Mutating a nanobody against an Aerococcus enoyl-CoA hydratase

How do you grip a surface on which greasy and charged side chains sit next to each other? This site on enoyl-CoA hydratase from Aerococcus is built mostly of strands, with loops at their margins. A binder has to cover its nonpolar patches while offering partners to any polar groups it takes away from water.

The target sequence, possibly a single domain of the enzyme: MEEKQNQKRRFQVGDTFSTTESFRERDIMLYMGVTDDHNPLYLPGREGAQIPPIALIGAVTRTVSGQFPGPNSDLVELNFTINNPIYHHVTLTFHFEILRVDELKGYLTIHVITNNETTGEKNVMDAMITVLPQYMDH

The starting nanobody: QVQLQESGGGLVQAGGSLRLSCAASAALSEFVYMGWYRQAPGKERAAAAAAFLNGRTFAADSVKGRFTISRDNAKNTVYLQMNSLKPEDTAVYYCAARSLDDPLKIYWGQGTQVTVSS

Co-folded model of the target and the binder:
Amino acid sequence: MEEKQNQKRRFQVGDTFSTTESFRERDIMLYMGVTDDHNPLYLPGREGAQIPPIALIGAVTRTVSGQFPGPNSDLVELNFTINNPIYHHVTLTFHFEILRVDELKGYLTIHVITNNETTGEKNVMDAMITVLPQYMDH
Amino acid sequence: QVQLQESGGGLVQAGGSLRLSCAASAALSEFVYMGWYRQAPGKERAAAAAAFLNGRTFAADSVKGRFTISRDNAKNTVYLQMNSLKPEDTAVYYCAARSLDDPLKIYWGQGTQVTVSS
């Protein structure tokens, strides 16, 4: 296939990607430490402790950077909503879907829905993101 | 298993308006989103607008400000109000609903033609 345009057209509307995440308490403590956000609501060991929003965002951005679209991706805009409290010790599945490909500028608009596999709650988090996948040697 | 019934397409002059409807055979709460994709001749199918379960909406840049999507949960129906139509809006519009329980599954309507003449 042709190299110039085809690398930008690697992703199509309707392409999906899914990843499953569990947050170790060590990782939650690192997020709290790096952000200096010590809201007692997030404190590991507390009954009913919730995952900090920044950790949920981190799972989304890590996936963008590592897998979908992958390395060299530039996150331009993120809009998220947490619809239900998400507690520690759960397994979450994040489902990504490309809704738009801007063929001229190369932006992707990606919708992310998060389901709680442990509790069965669906759509506990929803995000809309804009990403510029950057190709090497521009 | 889920059926989507579209209506409201047709021929309209540039600058005019149309309203598309899509009725689902299941409650709208069973879908991550419902909305419309469109496919113009020679183009790839693209999402035009979508209404999400949590109230979020999406509209493609080419239609922002002109198309408005809304939900009527009691009638299991979503509406696309298309104003200030342009010839480049000419396409087959497909209603789509993405399953909440199986996000890889998407249900499609039969498609309705929208033609905007200059």

Numbering runs sequentially along each chain and follows no antibody scheme. All structures and binding effects here are computed rather than measured. Each trial mutates the incumbent, the best design so far, and is judged against it.

Trial 1. The binder's F52, in CDR2, lies against target H111 and M128, while its L100, in CDR3, meets target K122. Should F52Y and L100M go into an affinity-maturation round? Prediction: no, they seem to undermine binding severely. No reliable bound structure emerges. The added hydroxyl may be awkward to bury, or the flexible methionine may fit poorly, but the effects cannot be separated.

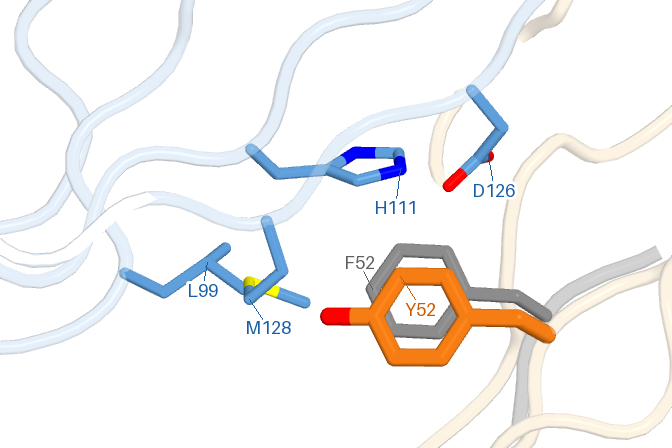
F52Y near target L99, H111, D126 and M128, with the old side chain gray, the new one orange and target residues blue. Throughout, dashed lines are the polar contacts of just the one model drawn; only those that persist from model to model count as bonds in the text.

Trial 2. In CDR1, the binder's V32 rests on target I113. If V32A were adopted, would it be worth keeping? Prediction: no, binding declines. The variant's position on the target is uncertain, but alanine is plausibly too short to preserve the nonpolar contact with isoleucine.

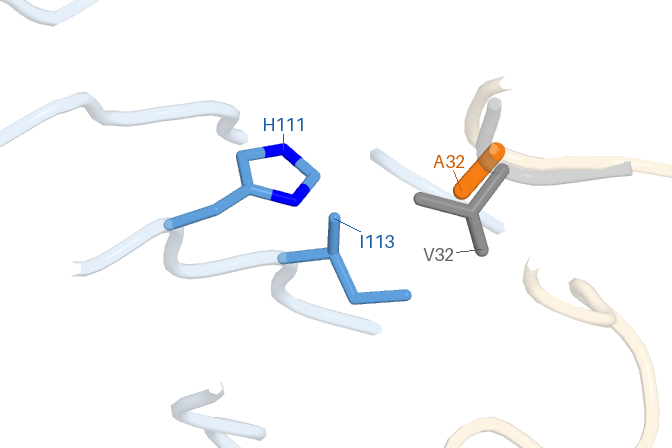
V32A beside target H111 and I113.

Trial 3. The binder's L53, in CDR2, only grazes target N123, and its R98, in CDR3, forms a salt bridge with target E97. Is the variant with L53N and R98H a stronger or weaker binder than the incumbent? Prediction: much weaker. Its new contacts cannot be established. Histidine, shorter and mostly neutral, would struggle to keep the salt bridge, although L53N may share the blame.

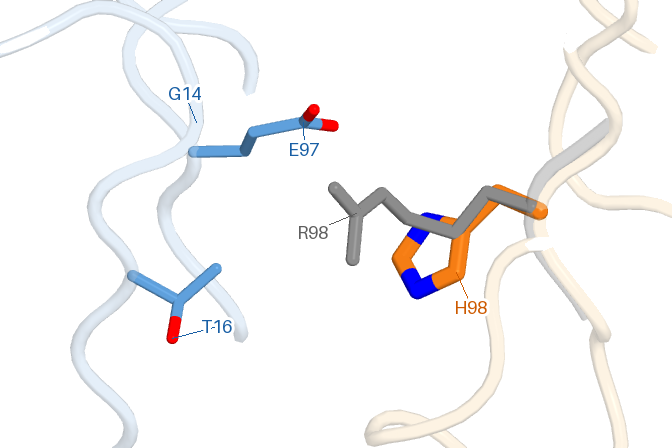
R98H, overlaid on the incumbent's pose, with target G14, T16 and E97.

Trial 4. The binder's Y33, in CDR1, hydrogen-bonds to target E97 and leans on both E97 and L99. If you tried Y33R, what would you anticipate? Prediction: a decline in binding, with no dependable placement on the target. Arginine beside glutamate sounds attractive, but here it replaces a working hydrogen bond and may compete with the binder's R98 for the same carboxylate.

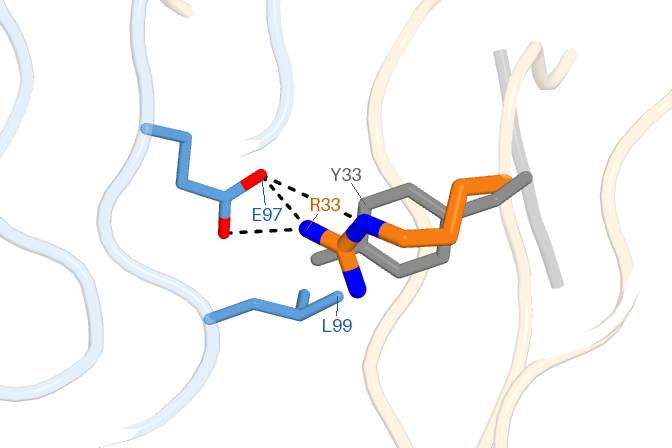
Y33R near target E97 and L99.

Trial 5. The binder's N54, in CDR2, sits against target D126, and its L100 against target K122. Is binding diminished by N54G with L100I? Prediction: yes, it is diminished. The modelled complex is too uncertain to read. Glycine removes a side chain and may loosen the loop, while isoleucine moves a branch toward the backbone, so either could be responsible.

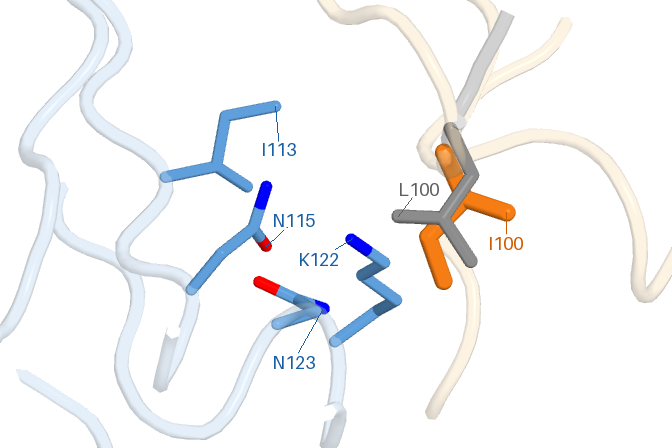
L100I among target I113, N115, K122 and N123.

Trial 6. The binder's L53 makes only glancing contact with target N123. For binding, is L53R an upgrade or a downgrade? Prediction: a steep downgrade, with no clear binding geometry. So light a contact does not explain the loss. Repulsion from target K122 is conceivable, though a need for leucine in shaping CDR2 would also fit the L53N result.

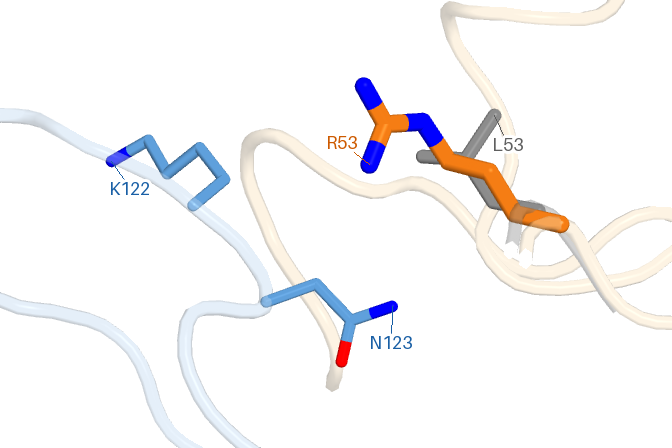
L53R beside target K122 and N123.

Trial 7. In CDR2, the binder's R56 forms a salt bridge with target D126, hydrogen-bonds to T81 and the backbones of N79 and D126, and lies along A127 and M128. Should R56N go forward for maturation? Prediction: no, it seems to weaken binding greatly. No trustworthy arrangement is found. Asparagine can donate hydrogen bonds, but it has no charge and probably lacks the reach to span these partners.

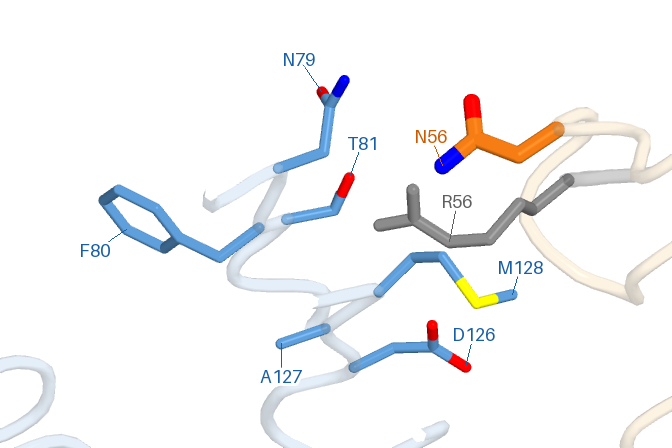
R56N with target N79, F80, T81, D126, A127 and M128.

Trial 8. The binder's N54 touches target D126, and its P103, in CDR3, rests against target H95. Would N54L and P103I be worth keeping if adopted together? Prediction: no, binding falls sharply. Where the variant sits is unresolved. Leucine brings a greasy group toward a carboxylate, and losing proline may relax CDR3, but neither mutation is tested alone.

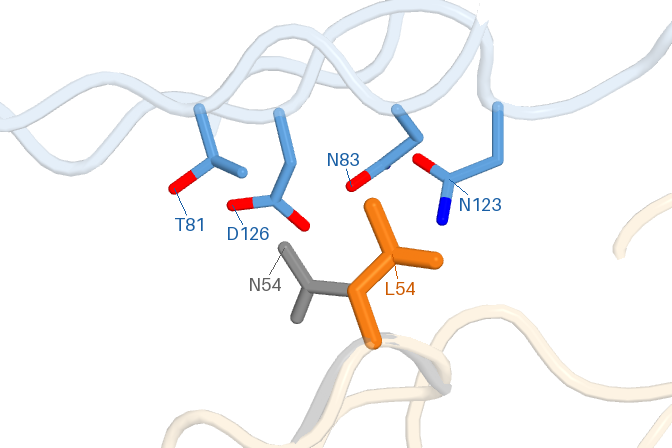
N54L, overlaid on the incumbent's pose, with target T81, N83, N123 and D126.

Trial 9. The binder's F58, in CDR2, covers target L99, R100 and T109, while its L104, in CDR3, contacts target T16. Does the variant with F58A and L104I bind more strongly or more weakly than the incumbent? Prediction: far more weakly, and without a settled position. Stripping away the aromatic ring probably leaves a gap, though the subtler reshaping at 104 may contribute.

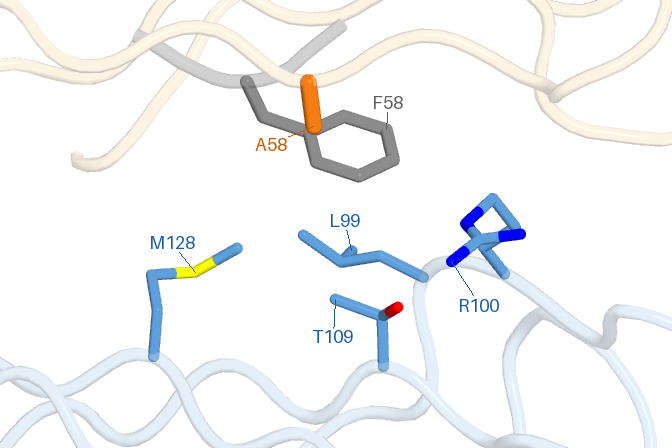
F58A near target L99, R100, T109 and M128.

Trial 10. The binder's R98 pairs with and presses against target E97, whereas its I106, also in CDR3, has no steady partner. What would you anticipate from R98K with I106T? Prediction: a large improvement in binding, making this the new incumbent. K98 keeps the salt bridge, and T106 brushes E97. Elsewhere, framework A46 meets target R100, the A47 backbone hydrogen-bonds to R100, and binder N54 leaves target D126 and hydrogen-bonds to N83. Binder Y33 stops packing against E97, and R56 against M128. The slimmer cation and smaller, polar threonine may let the nanobody settle differently, but neither can be credited alone.

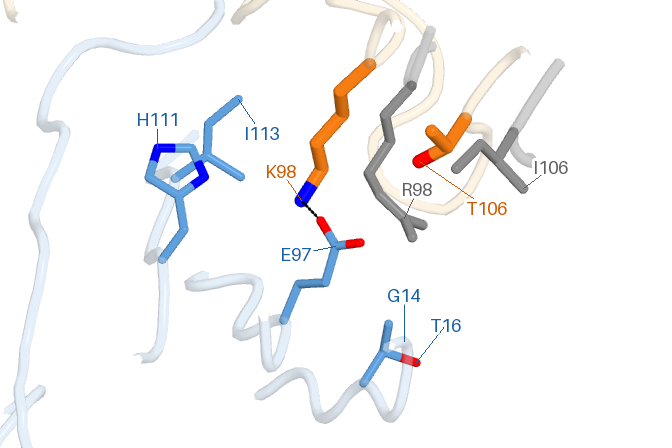
R98K and I106T with target G14, T16, E97, H111 and I113.

Trial 11. The incumbent now carries R98K and I106T, and its V32 still contacts target I113. Is binding diminished by V32P? Prediction: yes, greatly. The variant cannot be placed with assurance. Proline is nonpolar, but it constrains the backbone and lacks an amide hydrogen. Together with V32A, this suggests that valine's branched shape matters beyond simple greasiness.

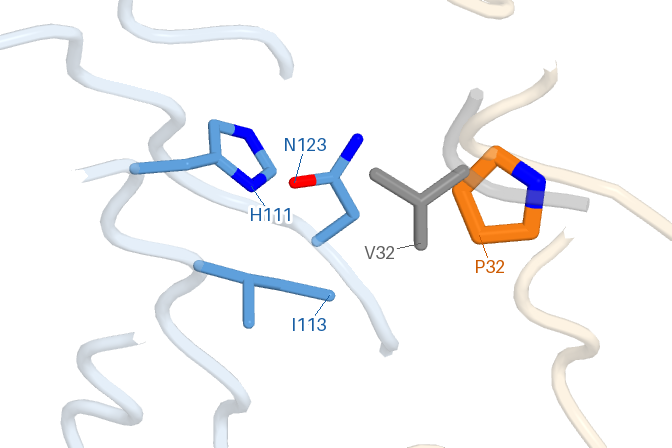
V32P, overlaid on the incumbent's pose, with target H111, I113 and N123.

Trial 12. The binder's F52 lies on target H111 and M128, and its T106 skims target E97. Are F52M and T106W together an upgrade or a downgrade for binding? Prediction: a major downgrade. No believable complex is available to inspect. Methionine gives up a flat, rigid face, while tryptophan may crowd the area around E97, and either could do the damage.

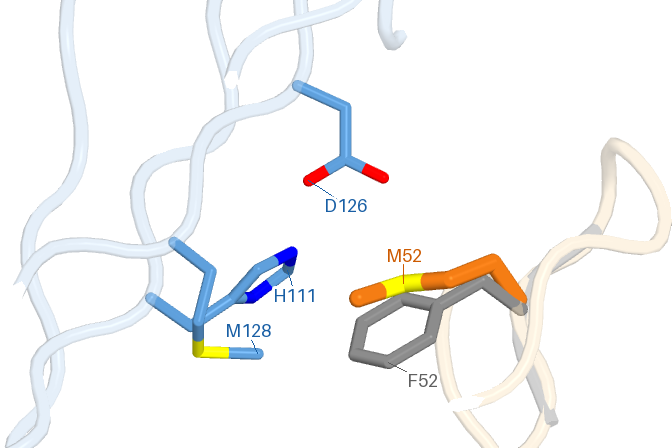
F52M beside target H111, D126 and M128.

Trial 13. In the incumbent, F58 sits against target R100, T109 and M128. Should F58W go into a maturation round? Prediction: yes, it seems to boost binding, and the variant becomes the incumbent. W58 retains T109 and M128, though not R100. Binder Y33 meets target H111 and loses its hydrogen bond to E97, while framework E44 reaches target Q12 and hydrogen-bonds to the V13 backbone. Binder N54 no longer packs against N83, and R56 gives up its bond to the D126 backbone. The broader ring may cover this patch better, consistent with the loss that accompanies alanine, though the shifts elsewhere could also matter.

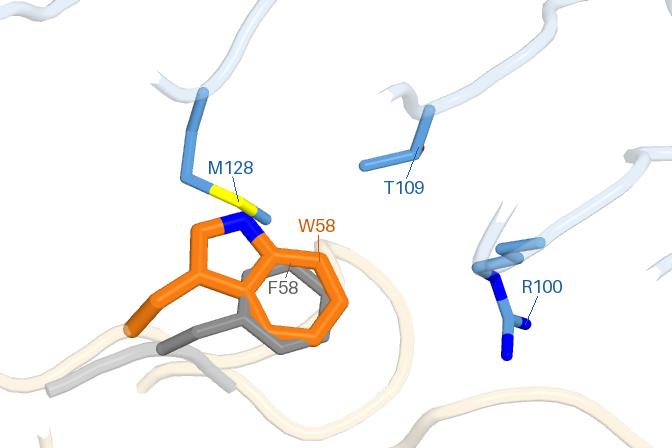
F58W with target R100, T109 and M128.

Trial 14. With W58 carried forward, the binder's F52 contacts target H111, D126 and M128. If F52L were adopted, would it be worth keeping? Prediction: no, binding drops steeply, and the docking is indeterminate. This mutation isolates the position and shows that hydrophobicity is not enough in the model. With the tyrosine and methionine variants, it suggests a space suited to a flat, unadorned ring.

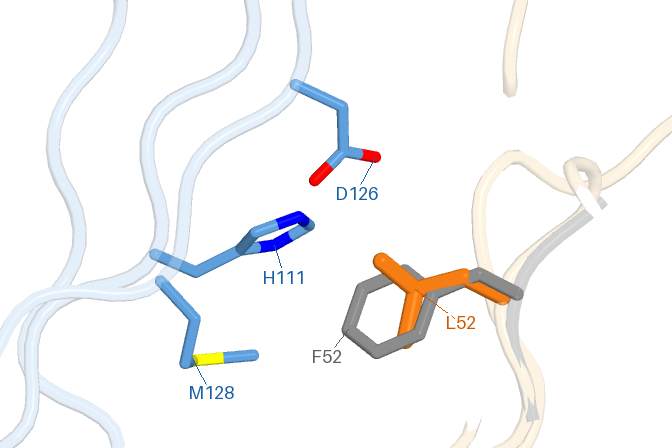
F52L near target H111, D126 and M128.

Trial 15. The binder's R56 now rests on target N79 and hydrogen-bonds to T81. Is the R56V variant stronger or weaker than the incumbent? Prediction: a much weaker binder, with no well-defined contacts. Valine's short side chain cannot hydrogen-bond, so it presumably leaves T81 without this partner.

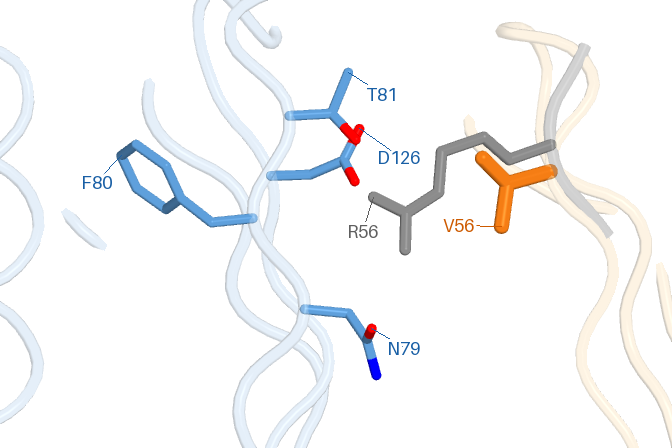
R56V with target N79, F80, T81 and D126.

Trial 16. The binder's R56 still engages target N79 and T81. What would you anticipate from R56I? Prediction: a large decline in binding. The structure remains in doubt. Isoleucine offers more nonpolar surface than valine, but that apparently cannot replace arginine's long reach and polar tip.

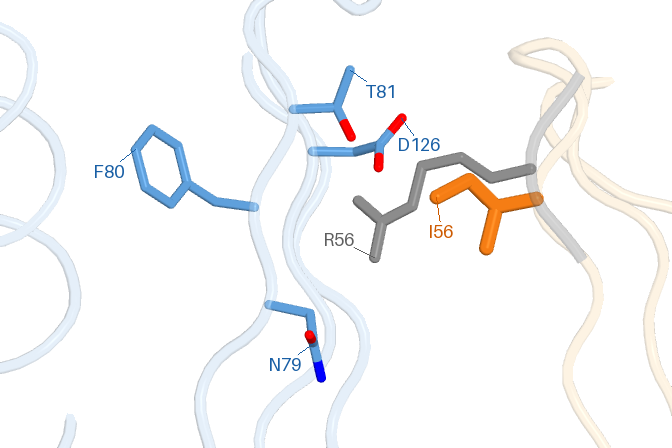
R56I beside target N79, F80, T81 and D126.

Trial 17. Starting again from the binder's R56, against target N79 and bonded to T81, is binding diminished by R56Y? Prediction: yes, severely. Y56 makes only faint contact with N79 and M128, and the T81 bond is gone. Binder E44 also loses target Q12, and the binder's D101 backbone loses its hydrogen bond to target K122. All the replacements at 56 point to a need for a long, flexible, probably charged donor, which a hydroxyl on a rigid ring does not supply.

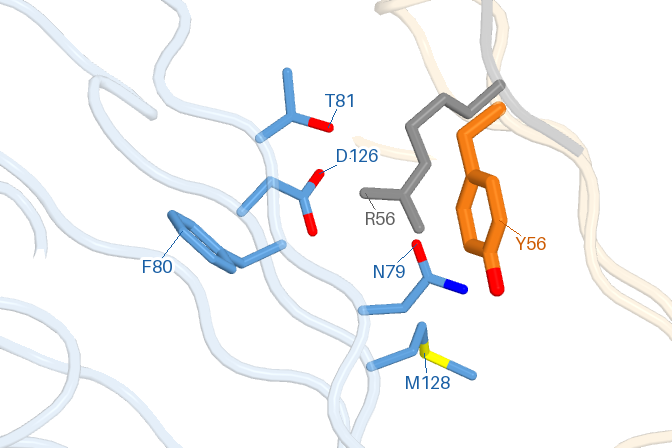
R56Y with target N79, F80, T81, D126 and M128.

Trial 18. The binder's Y33 now lies against target H111 and has no hydrogen bond to E97. For binding, is Y33R an upgrade or a downgrade? Prediction: an upgrade, and it becomes the incumbent. R33 forms a salt bridge with E97, hydrogen-bonds to H111, and lies along L99 and H111. Binder R56 loses its contact with target N79, K98 its contact with I113, and D101 its backbone bond to K122. Why the reversal from trial 4? Tyrosine no longer has a bond to sacrifice, and lysine at 98 may leave more room around E97. The same mutation can fare differently once its surroundings change.

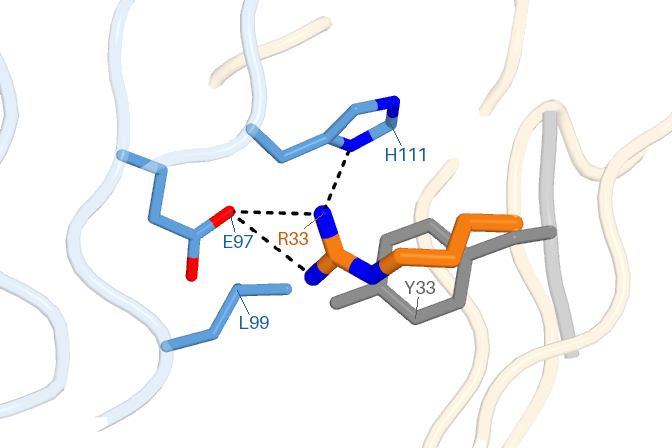
Y33R with target E97, L99 and H111.

The best design overall carries Y33R, F58W, R98K and I106T. It is predicted to bind far better than the start, and its interface is modelled with confidence.

Its sequence: QVQLQESGGGLVQAGGSLRLSCAASAALSEFVRMGWYRQAPGKERAAAAAAFLNGRTWAADSVKGRFTISRDNAKNTVYLQMNSLKPEDTAVYYCAAKSLDDPLKTYWGQGTQVTVSS

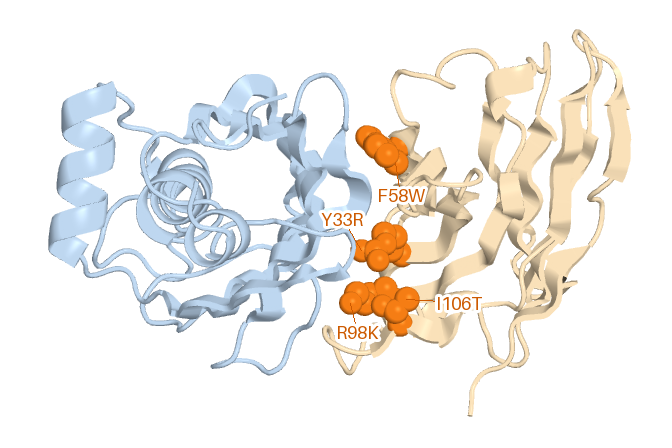
The whole final complex, with the target pale blue, the binder pale orange and side chains that differ from the start as orange spheres.

What does this target want from a binder? The predictions favor positive charge around target E97, supplied by K98 and R33, with lysine arriving alongside T106 and arginine helping only in the later background. They favor aromatic cover around target M128: phenylalanine at 52, against H111, and tryptophan at 58, over T109 and, in the final model, R100. They also favor valine at 32 against target I113, arginine at 56 reaching target T81, and leucine left in place at 53.

Binder N54, L100 and P103 meet target N83, K122 and H95 respectively, but they change only in paired mutations, so their individual needs are less certain. The framework contributes too, with E44 against target V13, K43 paired with E103, and the A47 backbone bonded to L99 and R100.

The predictions argue against alanine or proline at 32, an aliphatic side chain at 52, arginine at 53, and short, greasy or aromatic replacements at 56. They also warn against judging a new charge without checking which partners its neighbors already hold.